User: The target is a shikimate dehydrogenase substrate binding N-terminal domain-containing protein from Bacteriovoracales: MLKLGLLGKDIQHSKSPQIYDELYSGQVEYSLLDVSSEDKIPCLKDIFKTLQGLSITAPYKKHFLNDVILEESVRKIGAINCIKFDGTQFYGTNTDFLAAKEIILNNSYHKKDIVMLGDGAMTDMFKVLFEELNISYHQFSRRKDGDLNAVKYEQYVELDNLLIINCCARQFQFNLSLSTKSIFWDMNYSHPFHHSFLSNKLTYIDGSELLYLQAVAAKKFWNFTL

The starting design is an 83-residue minibinder: MSIEEVMEALLDIYQKLVEQYPSLKAELEAIYEKFKARIKERGGDYTEAELADLLSEFYNALMAVVDASGGGDDDDDDSDGRR

Co-folded model of the target and the binder:
């Protein structure tokens, strides 16, 4: 029985337990480390007394950056979502980076006119990825640009070739009608407003594929023998 | 948009949020019934702008319940969609 867990804040509704249950054919005991503040996060040695693999979600993806061995690309991102322990050292990675790269290349999204919405950890990950792949993009955020529904996207991009990557939190509501060929790739996997409102105004893609593929990448990273 | 189409949009948002937060069903349902009654009392078709405003107000009301229960974090340091 593998002992895996997710560290985050307000994570009781996470779909990770179900995803890893499927990936490991029910041979996993999945724990939610729902921690209300950063100062209450246990150290890695204590966490790994009971867990064999750790996933990390918002807002704690930066907490352990200096406690793990990282590859250079992951260090550039400045956020980790996955930690393993080999008996001697802790290693960290970003499985969203790995999964996002796969999705972009498999769907030829690198050939699109890309707009990122947001200014957080997911956008930091995409910036490193786009630099690595030599992909140009526009970025807008609520902090910098105010109402993102007031932006005139057609002044920046061709709407029939547009890919919007929405990294904004669930409270943000994108409500524009664009081209039906415009792709809105939501990092939120179950955004009720976007799914209902946007499905006939553009091509809407939720974050479910990314969520699943990052878990597949985590399984490869942990590399458990069952 | 017809009243029937507006009602379908409300229902879809409500059902998806109840699926994600089943322990909040009673509170979310109260908000859903309030908005249904409001739409029926108004009558008539909605413009696209009126629908956007209505659905935004509705979603914000539902999310206020979720946030009060300790649900999702909302700043521009965005969630990674793992919830």
């Amino acid at each position: 029985m593998l002992k895996l867990g997710l560290l985050g804040k307000d994570i009781q509704h996470s779909k990770s337990p179900q995803i890893y249950d499927e990936l490991y054919s029910g041979q996993v005991e999945y724990s939610l480390l729902d921690v209300s503040s950063e100062d209450k996060i246990p150290c890695l040695k204590d966490i790994f007394k009971t867990l064999q693999g750790l996933s990390i979600t918002a807002p704690y993806k930066k907490h352990f950056l200096n406690d793990v061995i990282l590859e250079e690309s992951v260090r550039k991102i400045g956020a980790i979502n996955c930690i393993k322990f080999d008996g001697t050292q802790f290693y960290g990675t970003n499985t969203d980076f790995l999964a996002a790269k796969e999705i972009i290349l498999n769907n030829s999204y690198h050939k699109k006119d890309i707009v990122m919405l947001g200014d957080g950890a997911m956008t930091d990950m995409f910036k490193v990825l786009f630099e690595e792949l030599n992909i140009s993009y526009h970025q807008f955020s609520r902090r910098k640009d105010g109402d993102l529904n007031a932006v005139k996207y057609e002044q920046y991009v061709e709407l029939d070739n547009l890919l919007i990557i929405n990294c904004c939190a669930r409270q943000f509501q994108f409500n524009l009608s664009l081209s039906t060929k415009s792709i809105f790739w939501d990092m939120n996997y179950s955004h009720p407003f976007h799914h209902s409102f946007l499905s006939n105004k553009l091509t809407y893609i939720d974050g479910s594929e990314l969520l699943y593929l990052q878990a597949v990448a985590a399984k490869k990273f942990w590399n458990f023998t069952l | 948009m017809s009243i029937e189409e507006v009602m379908e949009a409300l229902l879809d948002i409500y059902q998806k949020l109840v699926e994600q937060y089943p322990s909040l069903k009673a509170e979310l349902e109260a908000i859903y019934e309030k908005f249904k009654a409001r739409i029926k009392e108004r009558g008539g078709d909605y413009t696209e702008a009126e629908l956007a405003d209505l659905l935004s107000e509705f979603y914000n009301a539902l999310m206020a319940v979720v946030d009060a229960s300790g649900g999702g974090d909302d700043d521009d340091d965005d969630s990674d969609g793992r919830r």

Where do they meet?

Model: Binder helices 1 and 3 cover the target's P192, F193 and F197 and hydrogen-bond to its R170, Q171 and Q173. An aspartate-rich tail reaches the target's K61, R142 and R143. All structures and effects here are computed predictions of the interface, not measurements.

User: Should the binder mutation S79->V be considered a downgrade?

Model: Yes, a predicted downgrade. Tail residue S79 only grazes the target's M122 and N188, and with valine the binder has no reliable placement. Such faint contacts don't explain the loss.

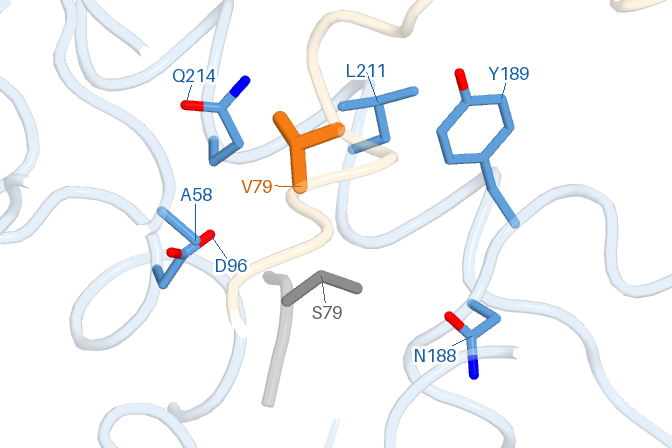
S79->V overlaid on the baseline pose near target N188 and Y189, with the old side chain gray, the new orange and target residues blue. Only one of the repeated predictions is pictured each time, with dashes for its possible hydrogen bonds; only those that persist from model to model count as bonds in the text.

User: If S56->Q were the only difference, would binding remain the same?

Model: No, it is predicted to decrease. S56, in helix 3, hydrogen-bonds to the target's Q173. Glutamine could also bond, but this candidate's pose is too uncertain to tell.

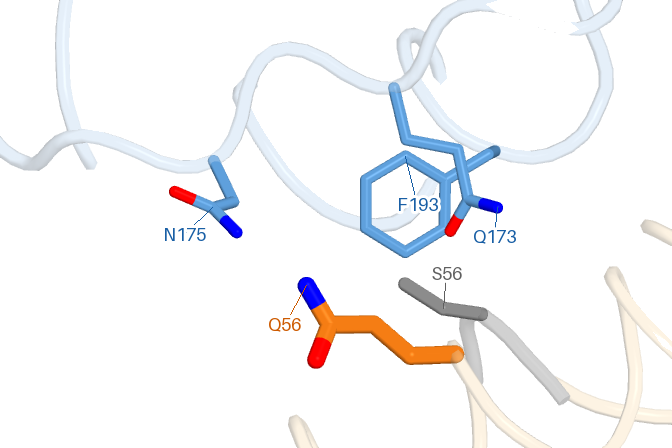
S56->Q near target Q173, N175 and F193.

User: Would you expect K16->A to help the binder engage?

Model: Yes, it should help, and it becomes the baseline. In helix 1, lysine lies against the target's P192 and H195, while alanine touches only P192. Binder Q20 trades its bond to the target's S190 backbone for one to that side chain, and binder Y21 gains a bond to target R170. A smaller residue may let the helix settle better, although binder L51 and Y59 each lose a contact.

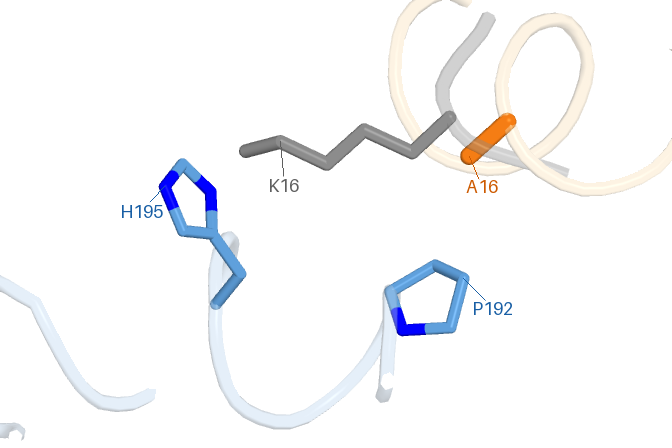
K16->A beside target P192 and H195.

User: Is S56->Q a downgrade from this new baseline?

Model: Yes, the prediction is worse here too. The serine's bond to target Q173 gives way to an uncertain pose, leaving the cause unclear.

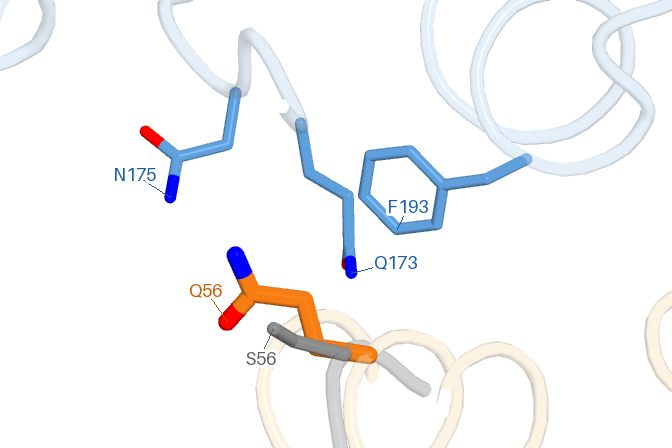
S56->Q with target Q173, N175 and F193.

User: Would binding stay the same with N60->D/D67->T?

Model: No, predicted binding falls. In helix 3, D60 keeps the bond to target Q173, but T67 hardly reaches target Q171, which aspartate bonded. Binder Q20 and Y21 also lose their bonds to target S190 and R170, respectively. These losses may outweigh small gains at binder S56 and Y59, but neither mutation can be blamed alone.

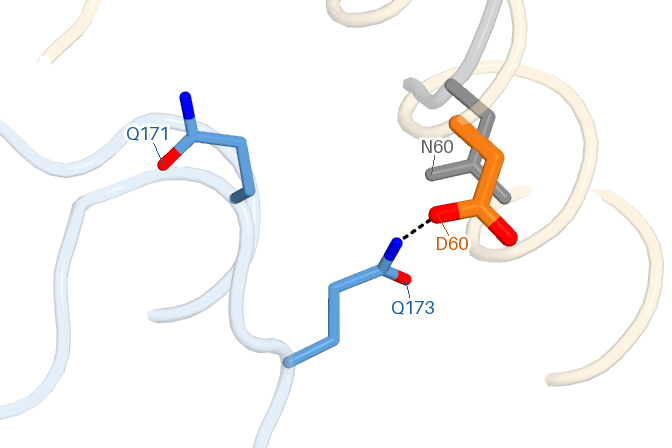
N60->D near target Q171 and Q173.

User: Would Q20->E/Y59->Q help?

Model: No, it should hinder engagement severely. Binder Q20 bonds to target R170 and S190. Y59, in helix 3, bonds to the R170 backbone and rests against target Q173, H191 and F193. The candidate has no dependable pose. Losing the aromatic ring is a plausible cause, though the added charge at 20 could contribute.

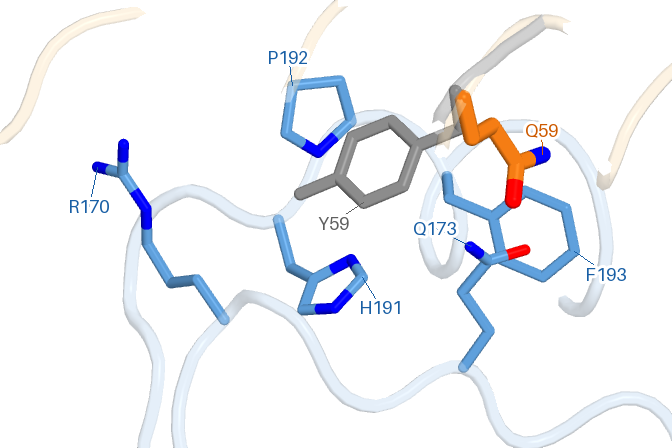
Y59->Q overlaid on the baseline pose among target R170, Q173, H191, P192 and F193.

User: Should Y59->E/M63->K count as a downgrade?

Model: Yes, a large predicted one, with no convincing placement. The ring goes, as does the helix 3 methionine lying against target Q171. Two charges probably substitute poorly for these largely nonpolar surfaces.

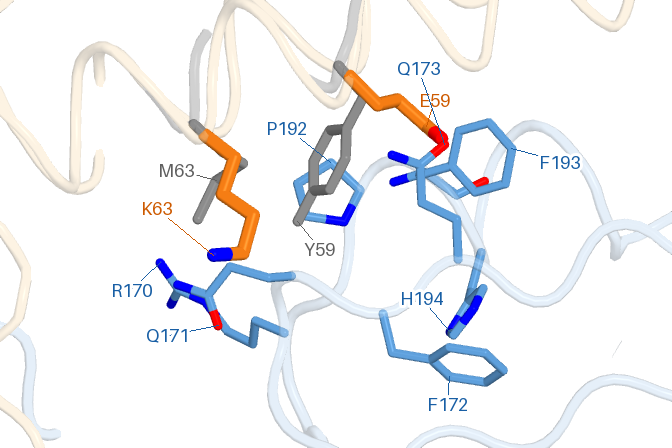
Y59->E/M63->K overlaid on the baseline pose near target R170, Q171, Q173 and F193.

User: With L55->H/M63->L, would binding be unchanged?

Model: No, it is expected to decrease. Both helix 3 positions gain contact: H55 presses against target F193 and F197, which leucine only brushed, and L63 reaches target R170 as well as Q171. But the pose shifts. Binder D67 gains a salt bridge to R170, while Q20 loses its bond there and I13 leaves F193. The local gains may come at helix 1's expense.

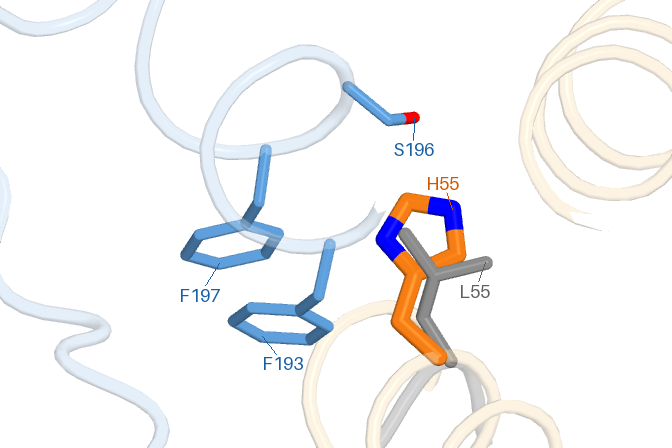
L55->H beside target F193, S196 and F197.

User: Would you expect Y59->L/G81->S to help?

Model: No, it should hinder engagement greatly, and the pose is unresolved. Tail residue G81 only skims target Y189. Leucine keeps position 59 hydrophobic but lacks tyrosine's flat ring and hydroxyl. Three different replacements now accompany large losses, implicating Y59, although each comes with a second mutation.

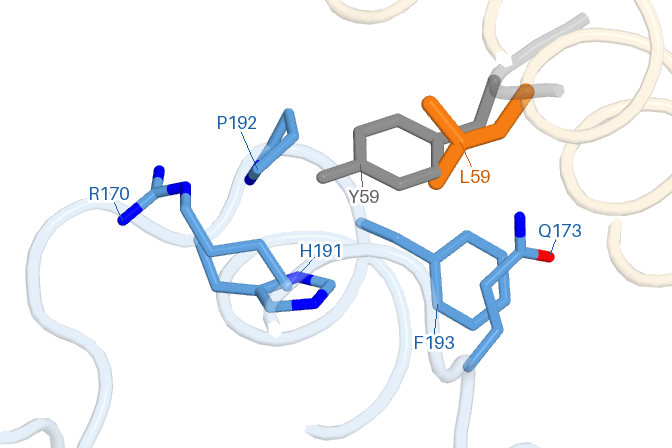
Y59->L among target R170, Q173, H191, P192 and F193.

User: Is N60->S a downgrade?

Model: No, a predicted upgrade, and it joins the baseline. Serine keeps asparagine's bond to target Q173. The binder's S56 backbone also bonds to Q173, Y59 regains target P192, and M1 meets target F197. The shorter side chain may let helix 3 sit more snugly.

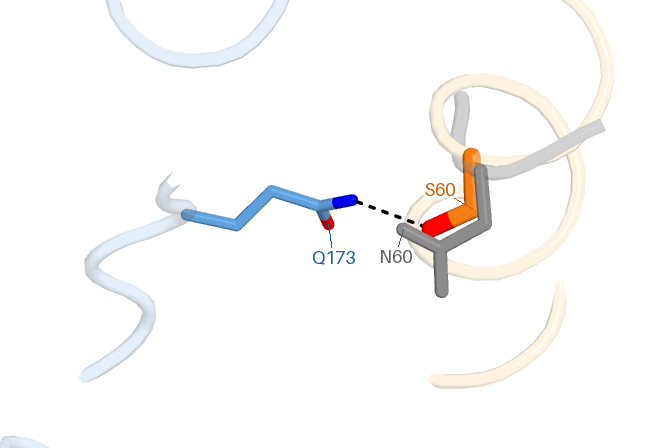
N60->S beside target Q173.

User: Would binding hold steady with M63->L/D77->W?

Model: No, modelled binding weakens. L63 contacts target R170 and Q171, where methionine now barely reaches Q171. In the tail, D77 only brushes target A58, C167 and A169, whereas tryptophan lies against M187 and N188. The pose shifts and binder Q20 loses R170. Both leucine candidates lose that bond, suggesting that L63 disturbs it, though neither isolates the mutation.

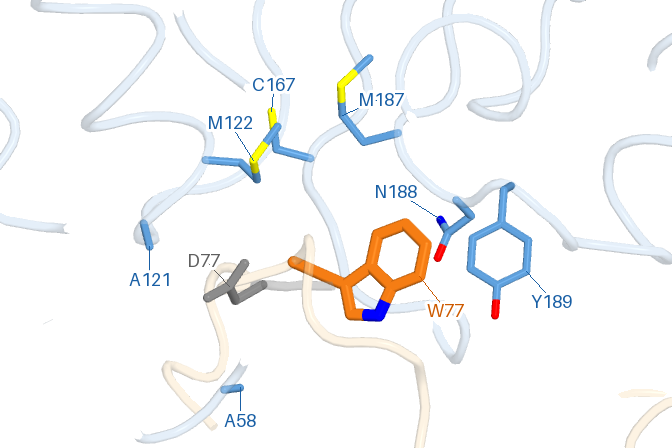
D77->W near target C167, M187 and N188.

User: Would S60->Y/D80->Y improve engagement?

Model: No, it should hinder it badly, and no trustworthy pose emerges. Binder S60 bonds to target Q173, and D80 in this baseline forms a salt bridge with target R170. Tyrosine may crowd the first site and cannot supply charge at the second.

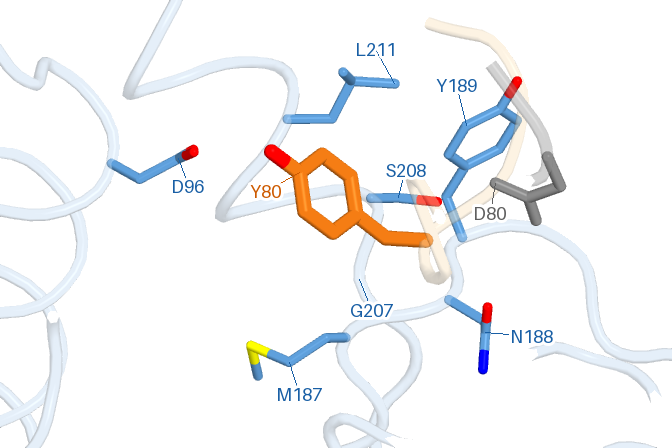
D80->Y overlaid on the baseline pose near target D96, N188, Y189 and L211.

User: Is S56->Q a downgrade now that the baseline carries S60?

Model: No, it is predicted to be essentially a lateral move, so the baseline stays. Glutamine keeps the backbone bond to target Q173, moves its side-chain bond to target N175, and touches F193. The smaller neighbor at 60 may make room for it, but the added contacts bring no clear benefit.

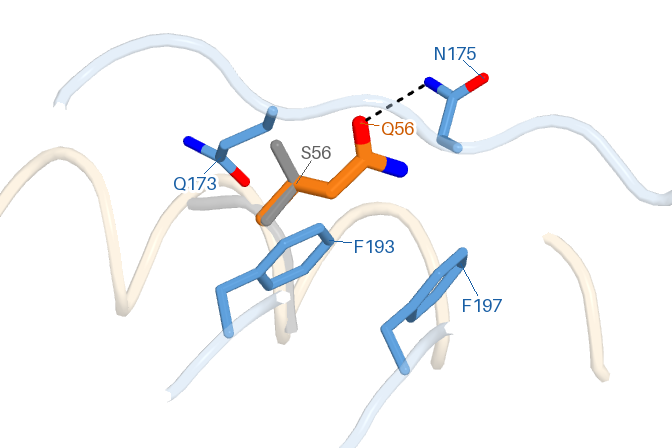
S56->Q among target Q173, N175, F193 and F197.

User: If D76->P/G81->D were the only difference, would binding remain the same?

Model: No, it is predicted to increase, and both mutations are carried forward. These tail positions make only glancing contacts in the baseline. Now the pose shifts: P76 rests against target R142 and bonds backbone to backbone with A169, and binder D77 does likewise with D119. D81 hydrogen-bonds to target T57 and forms a salt bridge with K61, despite the like charge of target D96 nearby. Proline may stiffen the tail while aspartate anchors it, but their contributions can't be separated.

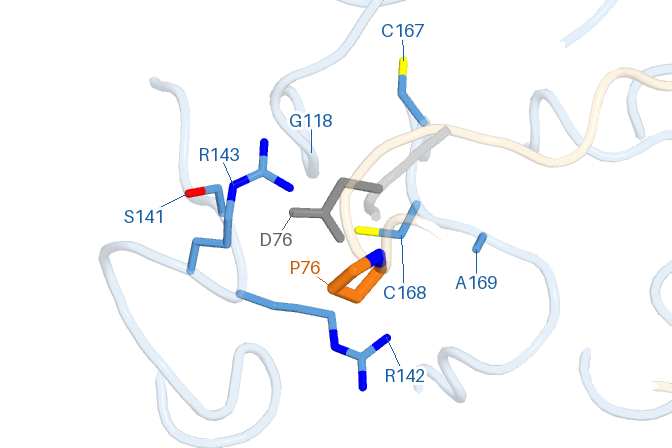
D76->P near target R142, R143 and A169.

User: Would you expect A16->M to help?

Model: No, it should hinder engagement, so alanine stays. Methionine touches target H195 as well as P192, and binder Q20 bonds to the S190 backbone, both as with lysine. Binder S56 loses its backbone bond to target Q173, and D67 loses some contact with target Q171. Long side chains here seem to seat the helices less well.

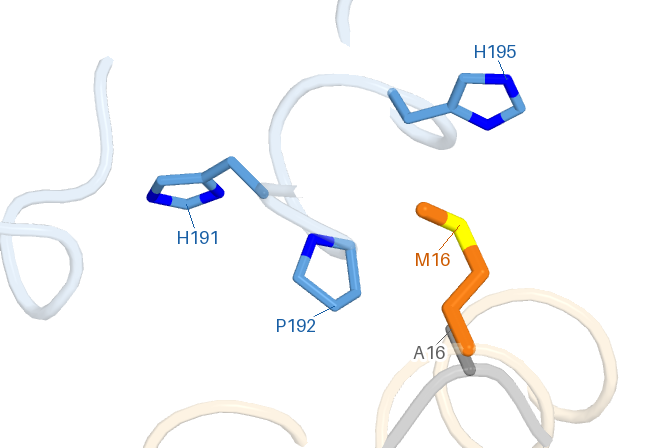
A16->M beside target H191, P192 and H195.

User: Which design comes out best, and what does this target want?

Model: The best carries K16->A/N60->S/D76->P/G81->D: MSIEEVMEALLDIYQALVEQYPSLKAELEAIYEKFKARIKERGGDYTEAELADLLSEFYSALMAVVDASGGGDDDPDDSDDRR

It is predicted to bind far better than the start, with a confidently modelled interface.

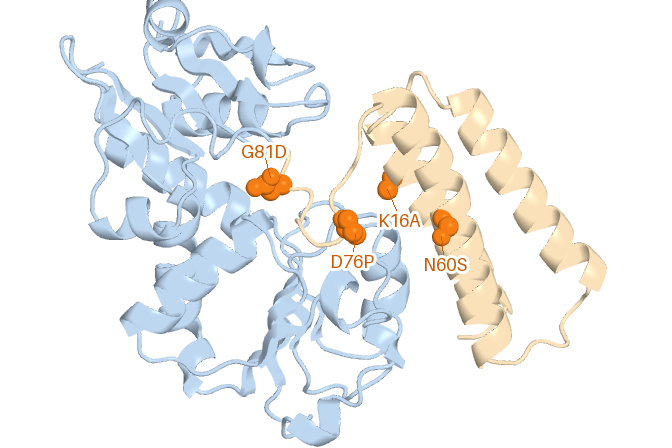
The final complex, with the target pale blue, the binder pale orange and side chains that differ from the start as orange spheres.

The predictions favor tyrosine at binder position 59, against target H191, P192 and F193 and bonded to the R170 backbone. Hydrophobic I13 and L17 help cover that patch, with small alanine at 16. Serines at 56 and 60 suit target Q173, while binder Q20 and Y21 bond to R170 and binder D67 to Q171.

In the tail, they favor P76 together with D81, in a pose where binder aspartates 75 and 77 pair with target R143, 80 with R170, and 81 with K61. These contacts vary between designs, so they are less certain.

The predictions argue against long side chains at 16, valine at 79, and combinations that remove Y59, put bulky aromatics in place of tail aspartates, or cost Q20 its bond to target R170.